# Substitutions in a minibinder against a Traorella helix-turn-helix regulator

The target is a helix-turn-helix transcriptional regulator from Traorella, possibly just one domain of it.

Target sequence: MIGTRMKQLRRGSRLTSSQVARYLHIDLKLYILIESGEVTVTGEIIEKLCALYGCKEKVLYDENEKLVCHDMHALNEASLEKVADVRKLYARYVNVL

Starting minibinder: SPKVIKIILQALIDALSLIDVSEEEKEEALKELFQTVVESFKKGIKDEEILKEKVREVFEGKISETDVYMIAEVLLDGIDQLERYVASQ

Co-folded model of the target and the binder:
Amino acid sequence: MIGTRMKQLRRGSRLTSSQVARYLHIDLKLYILIESGEVTVTGEIIEKLCALYGCKEKVLYDENEKLVCHDMHALNEASLEKVADVRKLYARYVNVL
Amino acid sequence: SPKVIKIILQALIDALSLIDVSEEEKEEALKELFQTVVESFKKGIKDEEILKEKVREVFEGKISETDVYMIAEVLLDGIDQLERYVASQ
């Protein structure tokens, strides 16, 4: 389930539900319900999470994909956005090269 | 330490904001949830189902299972933050 993978990535990265919800600009309650599978995740949220964690969408869908987690417990919301932006740019250059 | 207390209180404030109960009920639950977080941290409890049971006990069955789940998730986040903070000291 994508919600379970989202929670594994978040916990492995040492981020709280509140931190990720604020990064996504959604209510904490909505984020928690998406992780539980009660609310269907959107493509926009998937894209933002992939940027945040530096992973491809397949990592969120496929249980056989390895989870690589980077400890982000010391980052605030503004720093999370910067990390996501850098990872998004890096992915574009790697694909071109 | 003041930082430990701040981490616990922030988790409790976030958790109680998720449910629709009276301010009096929130104030009473706050005291019990604070002790629950402290005890769970000291015992190394990271089991989501155990934490949900403790939350059920605090609210005496007056909240939905969805509310129990949401509170437990936020409290577990707080316990994880405490572990990271203490380990860094």

All structures and binding effects described here are computed predictions rather than measurements.

## E73W

E73W is expected to hurt greatly relative to the starting design, which remains the reference. On binder helix 4, E73 forms salt bridges with target K7, R10 and R11, though it also lies near the like-charged E35. Tryptophan replaces that charge with a bulky ring, probably a poor match for such a basic patch, and the mutant cannot be docked reliably.

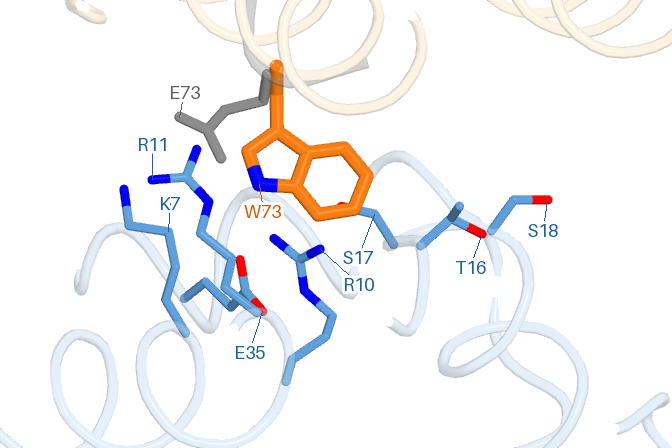
E73W overlaid on the earlier pose, with the old side chain gray, the new one orange, and target residues including K7, R10 and R11 blue. In every panel, a dashed line is a polar contact in that particular model; the text goes by what most predictions agree on, which may be fewer bonds.

## L18Q

Predicted binding is much stronger with L18Q, and this mutant becomes the reference. On binder helix 1, L18 rests against target L28 and K29. Glutamine keeps that contact, reaches D27 and adds backbone-mediated hydrogen bonding with K29.

The pose also moves. Binder D14 engages target S18 and R22, and binder Q10 meets R22, while binder E48 and Y69 lose their bonds to target K7 and binder E73 loses target R10. The gain may reflect this reseating as much as the amide itself.

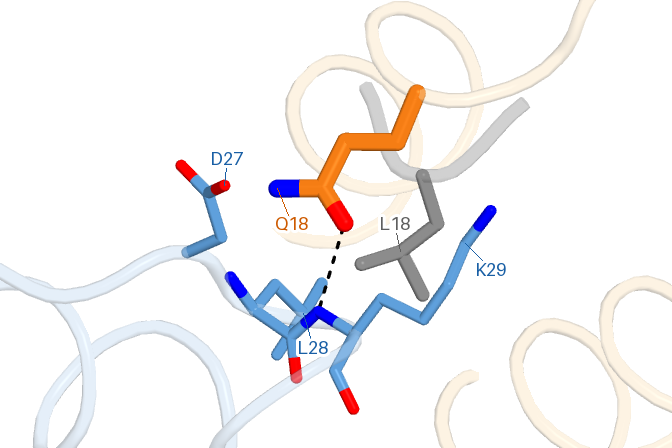
L18Q beside target D27, L28 and K29, with the old binder overlaid on the new pose.

## K3R and L9N

The K3R and L9N mutant is a poorer predicted binder, so neither substitution is kept. On binder helix 1, K3 hydrogen-bonds to target H73, whereas arginine bonds to the backbone of H73 and L75. Binder L9 lies against target Y93, but asparagine finds no lasting partner. Losing that hydrophobic contact may be the cost, although the substitutions are not tested separately.

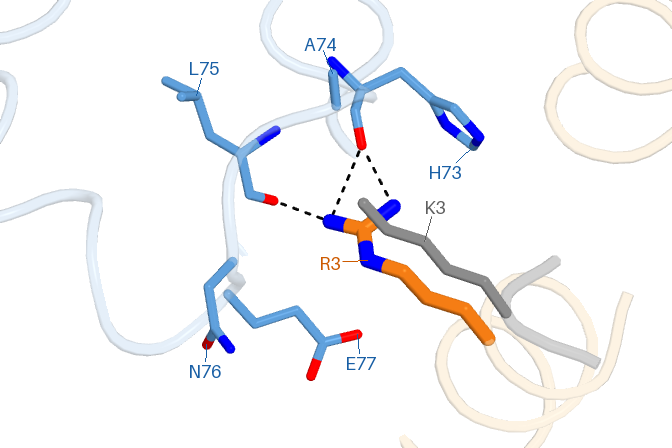
K3R with target residues H73 through E77.

## D80N

D80N makes predicted binding far weaker and is dropped. Aspartate here on binder helix 4 forms a salt bridge with target R11, while asparagine holds no consistent contact. Binder E73 picks up R11 without rescuing the mutant. Since the amide is nearly the same size as the acid, the negative charge is probably what matters.

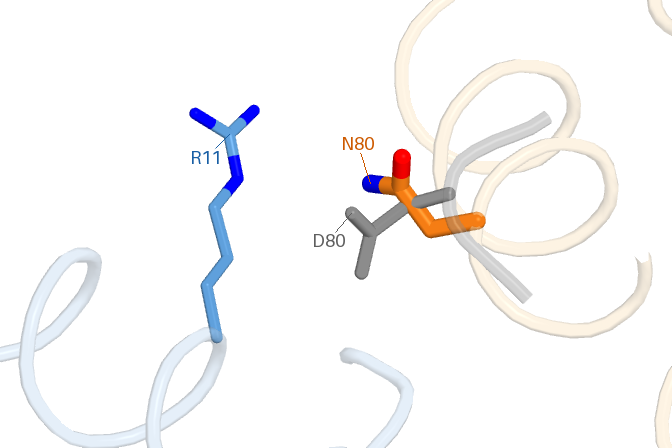
D80N beside target R11.

## D14E and T66D

Together, D14E and T66D are expected to hurt badly, and the reference stands. Binder D14 hydrogen-bonds to target S18 and pairs with R22, while binder T66, on helix 4, sits against target L33. The mutant yields no dependable complex. A longer acid could upset the polar geometry, or a charge could be unwelcome beside leucine, but the two effects cannot be separated.

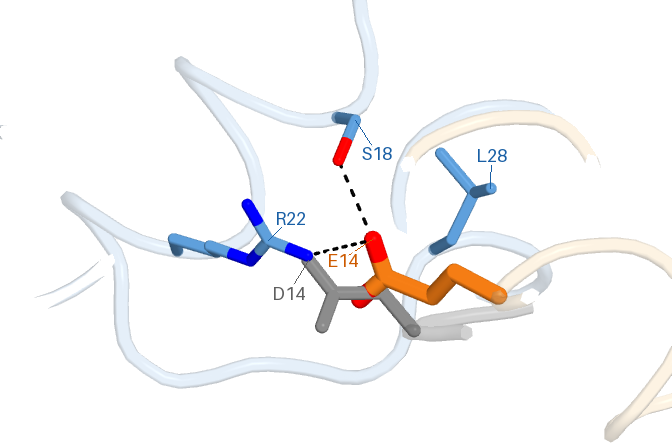
D14E with target S18, R22 and L28.

## Y69H

Y69H gives a poorer predicted binder and is set aside. The tyrosine on binder helix 4 covers target I32 and S36, whereas histidine only grazes them and E38. Binder T66, M70 and E73 gain contacts nearby, but these apparently do not offset the smaller, more polar ring.

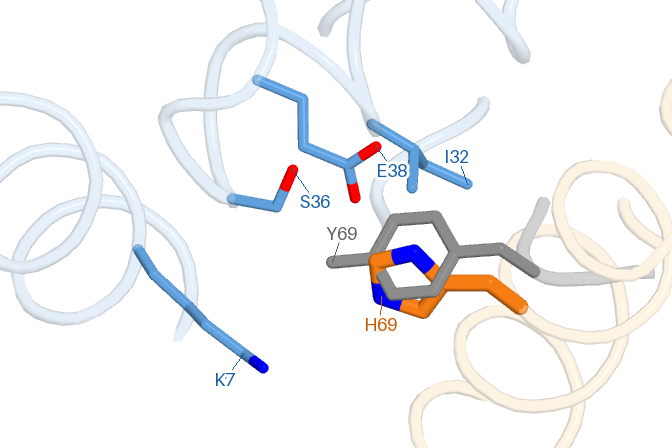
Y69H with target K7, I32, S36 and E38.

## Q10F and R84N

Predicted binding is stronger with Q10F and R84N, and both enter the reference. Binder Q10 touches target R22, and phenylalanine extends that contact to the hydrophobic L80 and V83. On binder helix 4, R84 hydrogen-bonds to the backbone of target R11 but sits near the like-charged R14. Asparagine gives up the bond and stays against R14 without the repulsion.

Binder I7 also gains contact with target N76, and binder D14 fits closer to target S18 and L28. Either substitution, or both, could account for the improvement.

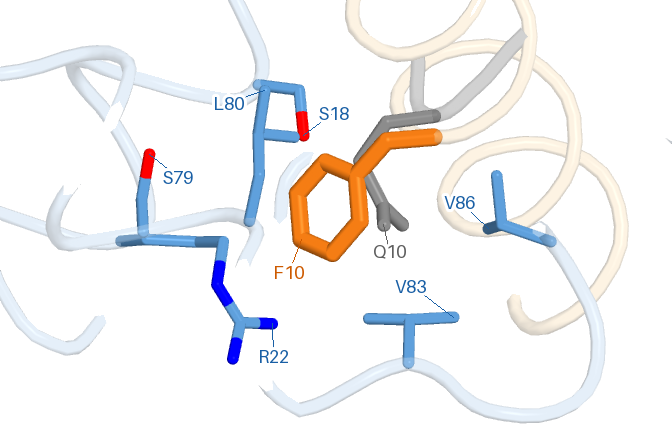
Q10F among target residues including R22, L80 and V83.

## F10Y and Q18K

F10Y with Q18K makes a far poorer predicted binder, and neither is retained. Tyrosine adds a hydroxyl where binder F10 meets target R22, L80 and V83. Lysine puts a positive charge where binder Q18 bonds with target K29. Either could be disruptive, but with no trustworthy pose for the mutant, the cause stays open.

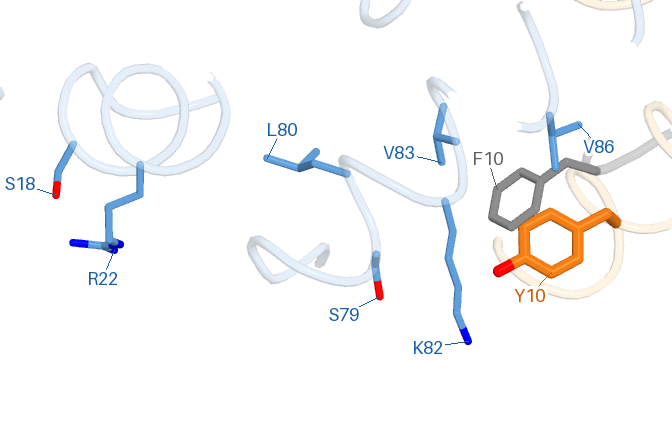
F10Y among target residues including R22, L80, V83 and V86.

## S88D

S88D is expected to help, and it joins the reference. Near the end of binder helix 4, serine has no persistent partner, while aspartate forms a salt bridge with R14 in a target loop. The new pair plausibly explains the gain, extending the helix's run of acids along the target's basic residues.

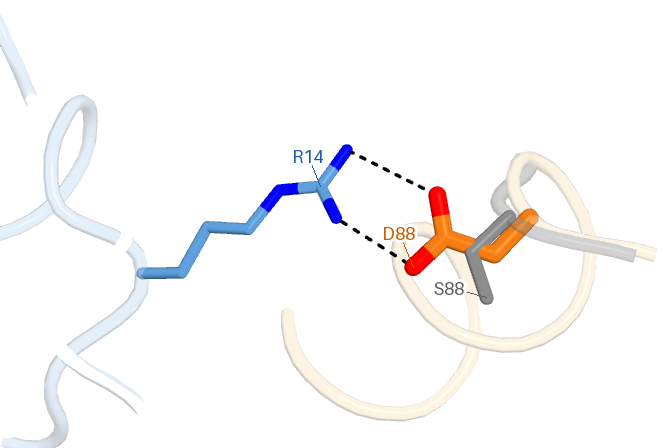
S88D beside target R14.

## L9F and E73D

With L9F and E73D, predicted binding is much weaker, so the reference is unchanged. Binder L9 now lies against target Y90, a contact that phenylalanine fails to hold. Binder D73 keeps the glutamate's salt bridge with target K7 and its proximity to I32 and E35, and adds bonds to R10 and S17. Binder M70 and L76 also gain contacts. The contacts do not readily explain so large a loss, and neither substitution can be singled out.

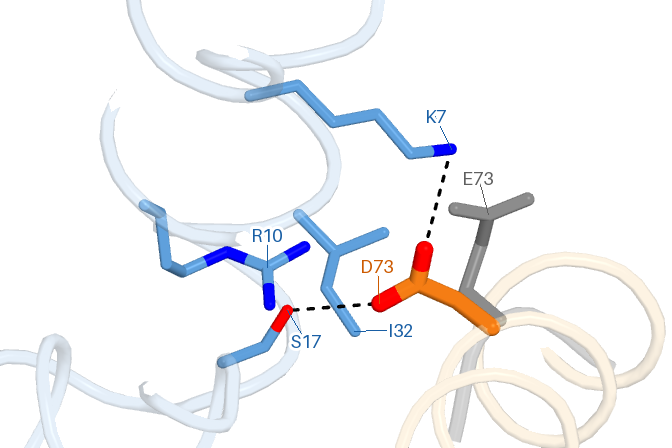
E73D with target K7, R10, S17 and I32.

## Y69F

Y69F leaves predicted binding about the same, and the reference keeps tyrosine. The binder's phenylalanine covers target I32 and S36 just as tyrosine does. Taken with Y69H, this suggests that the six-membered ring matters and the hydroxyl is dispensable in this pose.

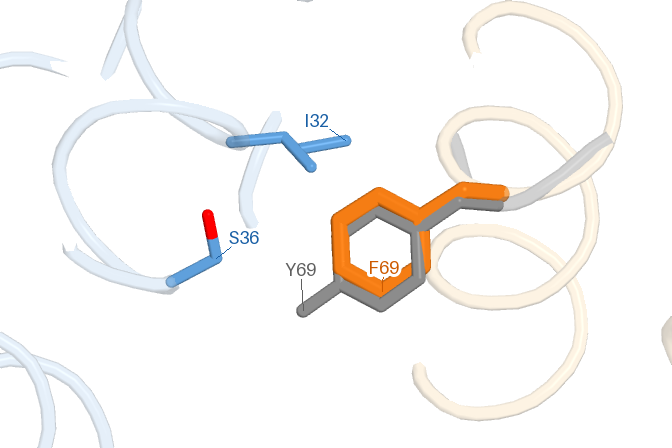
Y69F against target I32 and S36.

## E27R and D67I

The combination of E27R and D67I is expected to hurt and is discarded. On binder helix 2, E27 only brushes target R92 and Y93, and arginine settles on no partner. On helix 4, isoleucine reduces the salt bridge between binder D67 and target K29 to a glancing contact, and binder Q18 loses a backbone hydrogen bond to that lysine. The looser hold on K29 is a plausible cause, though D67I is not tested alone.

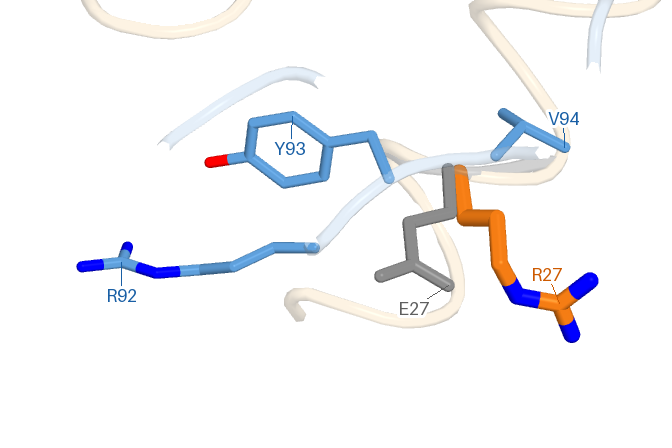
E27R near target R92, Y93 and V94, with the old binder overlaid on the new pose.

## K6F

The K6F mutant is a much poorer predicted binder and is not kept. On binder helix 1, K6 lies along target L80, whereas phenylalanine meets V86, R87 and Y90. These contacts look reasonable and leave the penalty unexplained, though the rigid ring may fit less well than a flexible lysine.

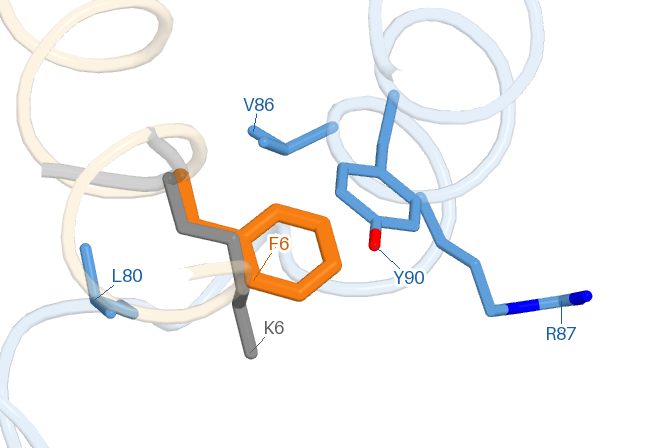
K6F with target L80, V86, R87 and Y90.

## I13W

Predicted binding is essentially unchanged by I13W, so isoleucine stays. On binder helix 1, I13 rests on target V86 and L89, while tryptophan contacts V83 in an altered pose. Binder L9 takes over V86 and L89, and binder E27 approaches the like-charged target D85. The interface seems to absorb the bulk by rearranging.

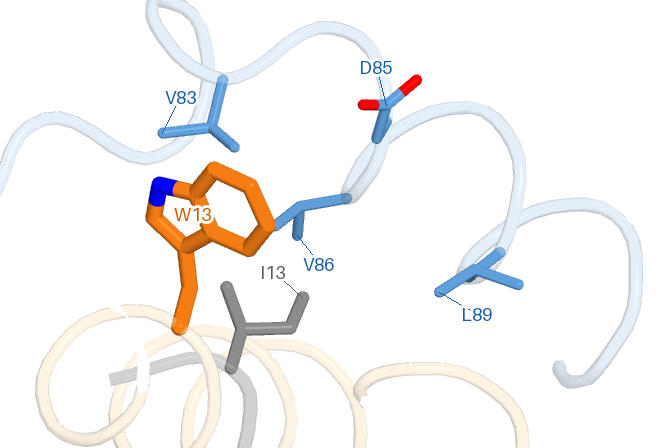
I13W with target V83, D85, V86 and L89.

## I5Y and L9W

I5Y with L9W is expected neither to help nor to hurt appreciably, and the reference holds. Binder I5 contacts target L97, which tyrosine fails to keep. Tryptophan trades binder L9's contact with target Y90 for a light touch on Y90 and V94. These helix 1 contacts may therefore contribute little, which also cautions against blaming position 9 for the earlier losses.

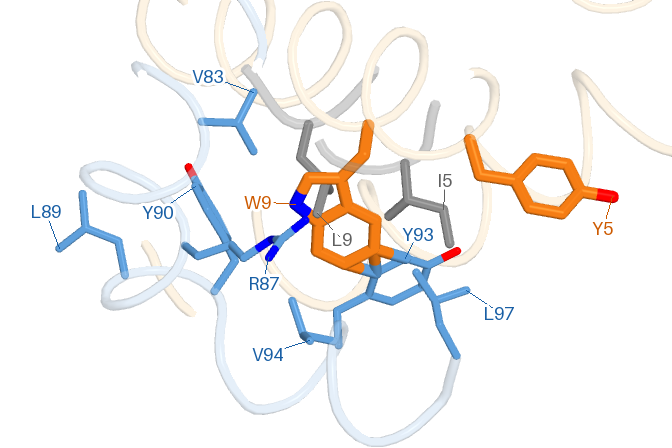
L9W and I5Y with target residues including Y90, V94 and L97.

## I7L and D77L

I7L and D77L together make predicted binding far weaker, and both are left out. Binder I7, on helix 1, touches target N76. Binder D77, on helix 4, forms a salt bridge with target R10, lies against T16 and hydrogen-bonds to the side chain and backbone of S17. No credible placement emerges for the mutant. Removing that polar network seems the likelier cause, but I7L may contribute.

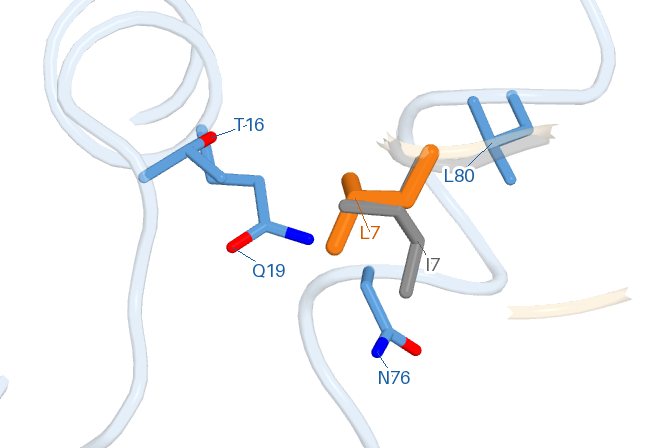
I7L overlaid on the earlier pose, with target T16, Q19, N76 and L80.

## The design with Q10F, L18Q, R84N and S88D

The best design overall carries these substitutions. It is a far better predicted binder than the start, and its interface is modelled with confidence.

Final sequence: SPKVIKIILFALIDALSQIDVSEEEKEEALKELFQTVVESFKKGIKDEEILKEKVREVFEGKISETDVYMIAEVLLDGIDQLENYVADQ

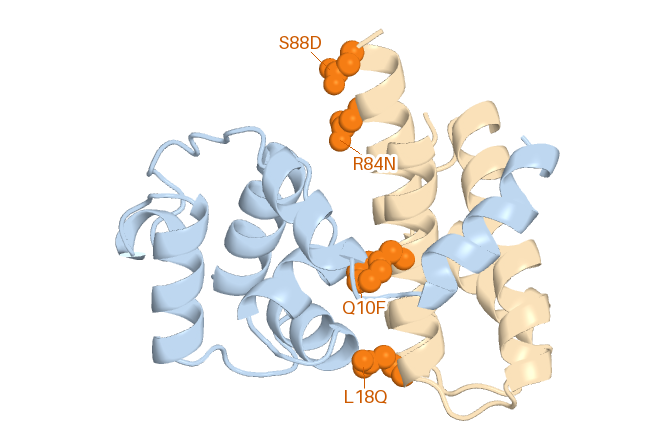
The final complex, with the target pale blue, the binder pale orange and the side chains that differ from the start as orange spheres.

## What the predictions favor

On binder helix 4, the predictions favor acids facing the target's basic residues: E73 at K7, D80 at R11 and D88 at R14, each backed by a single substitution. Binder D77 at target R10 and S17, and binder D67 at target K29, look worth keeping on less direct evidence. Binder position 69 suits tyrosine or phenylalanine over target I32 and S36, and a neutral residue at binder position 84 probably suits target R14.

On binder helix 1, the predictions favor Q18 at target K29. Binder F10 against target L80 and V83, and binder D14 at target S18 and R22, also appear useful, though they are changed only in pairs. Larger aromatics at binder positions 5, 9 and 13 bring no predicted gain.

The clearest things to avoid in the binder are tryptophan at 73, loss of the charge at 80, phenylalanine at 6 and histidine at 69.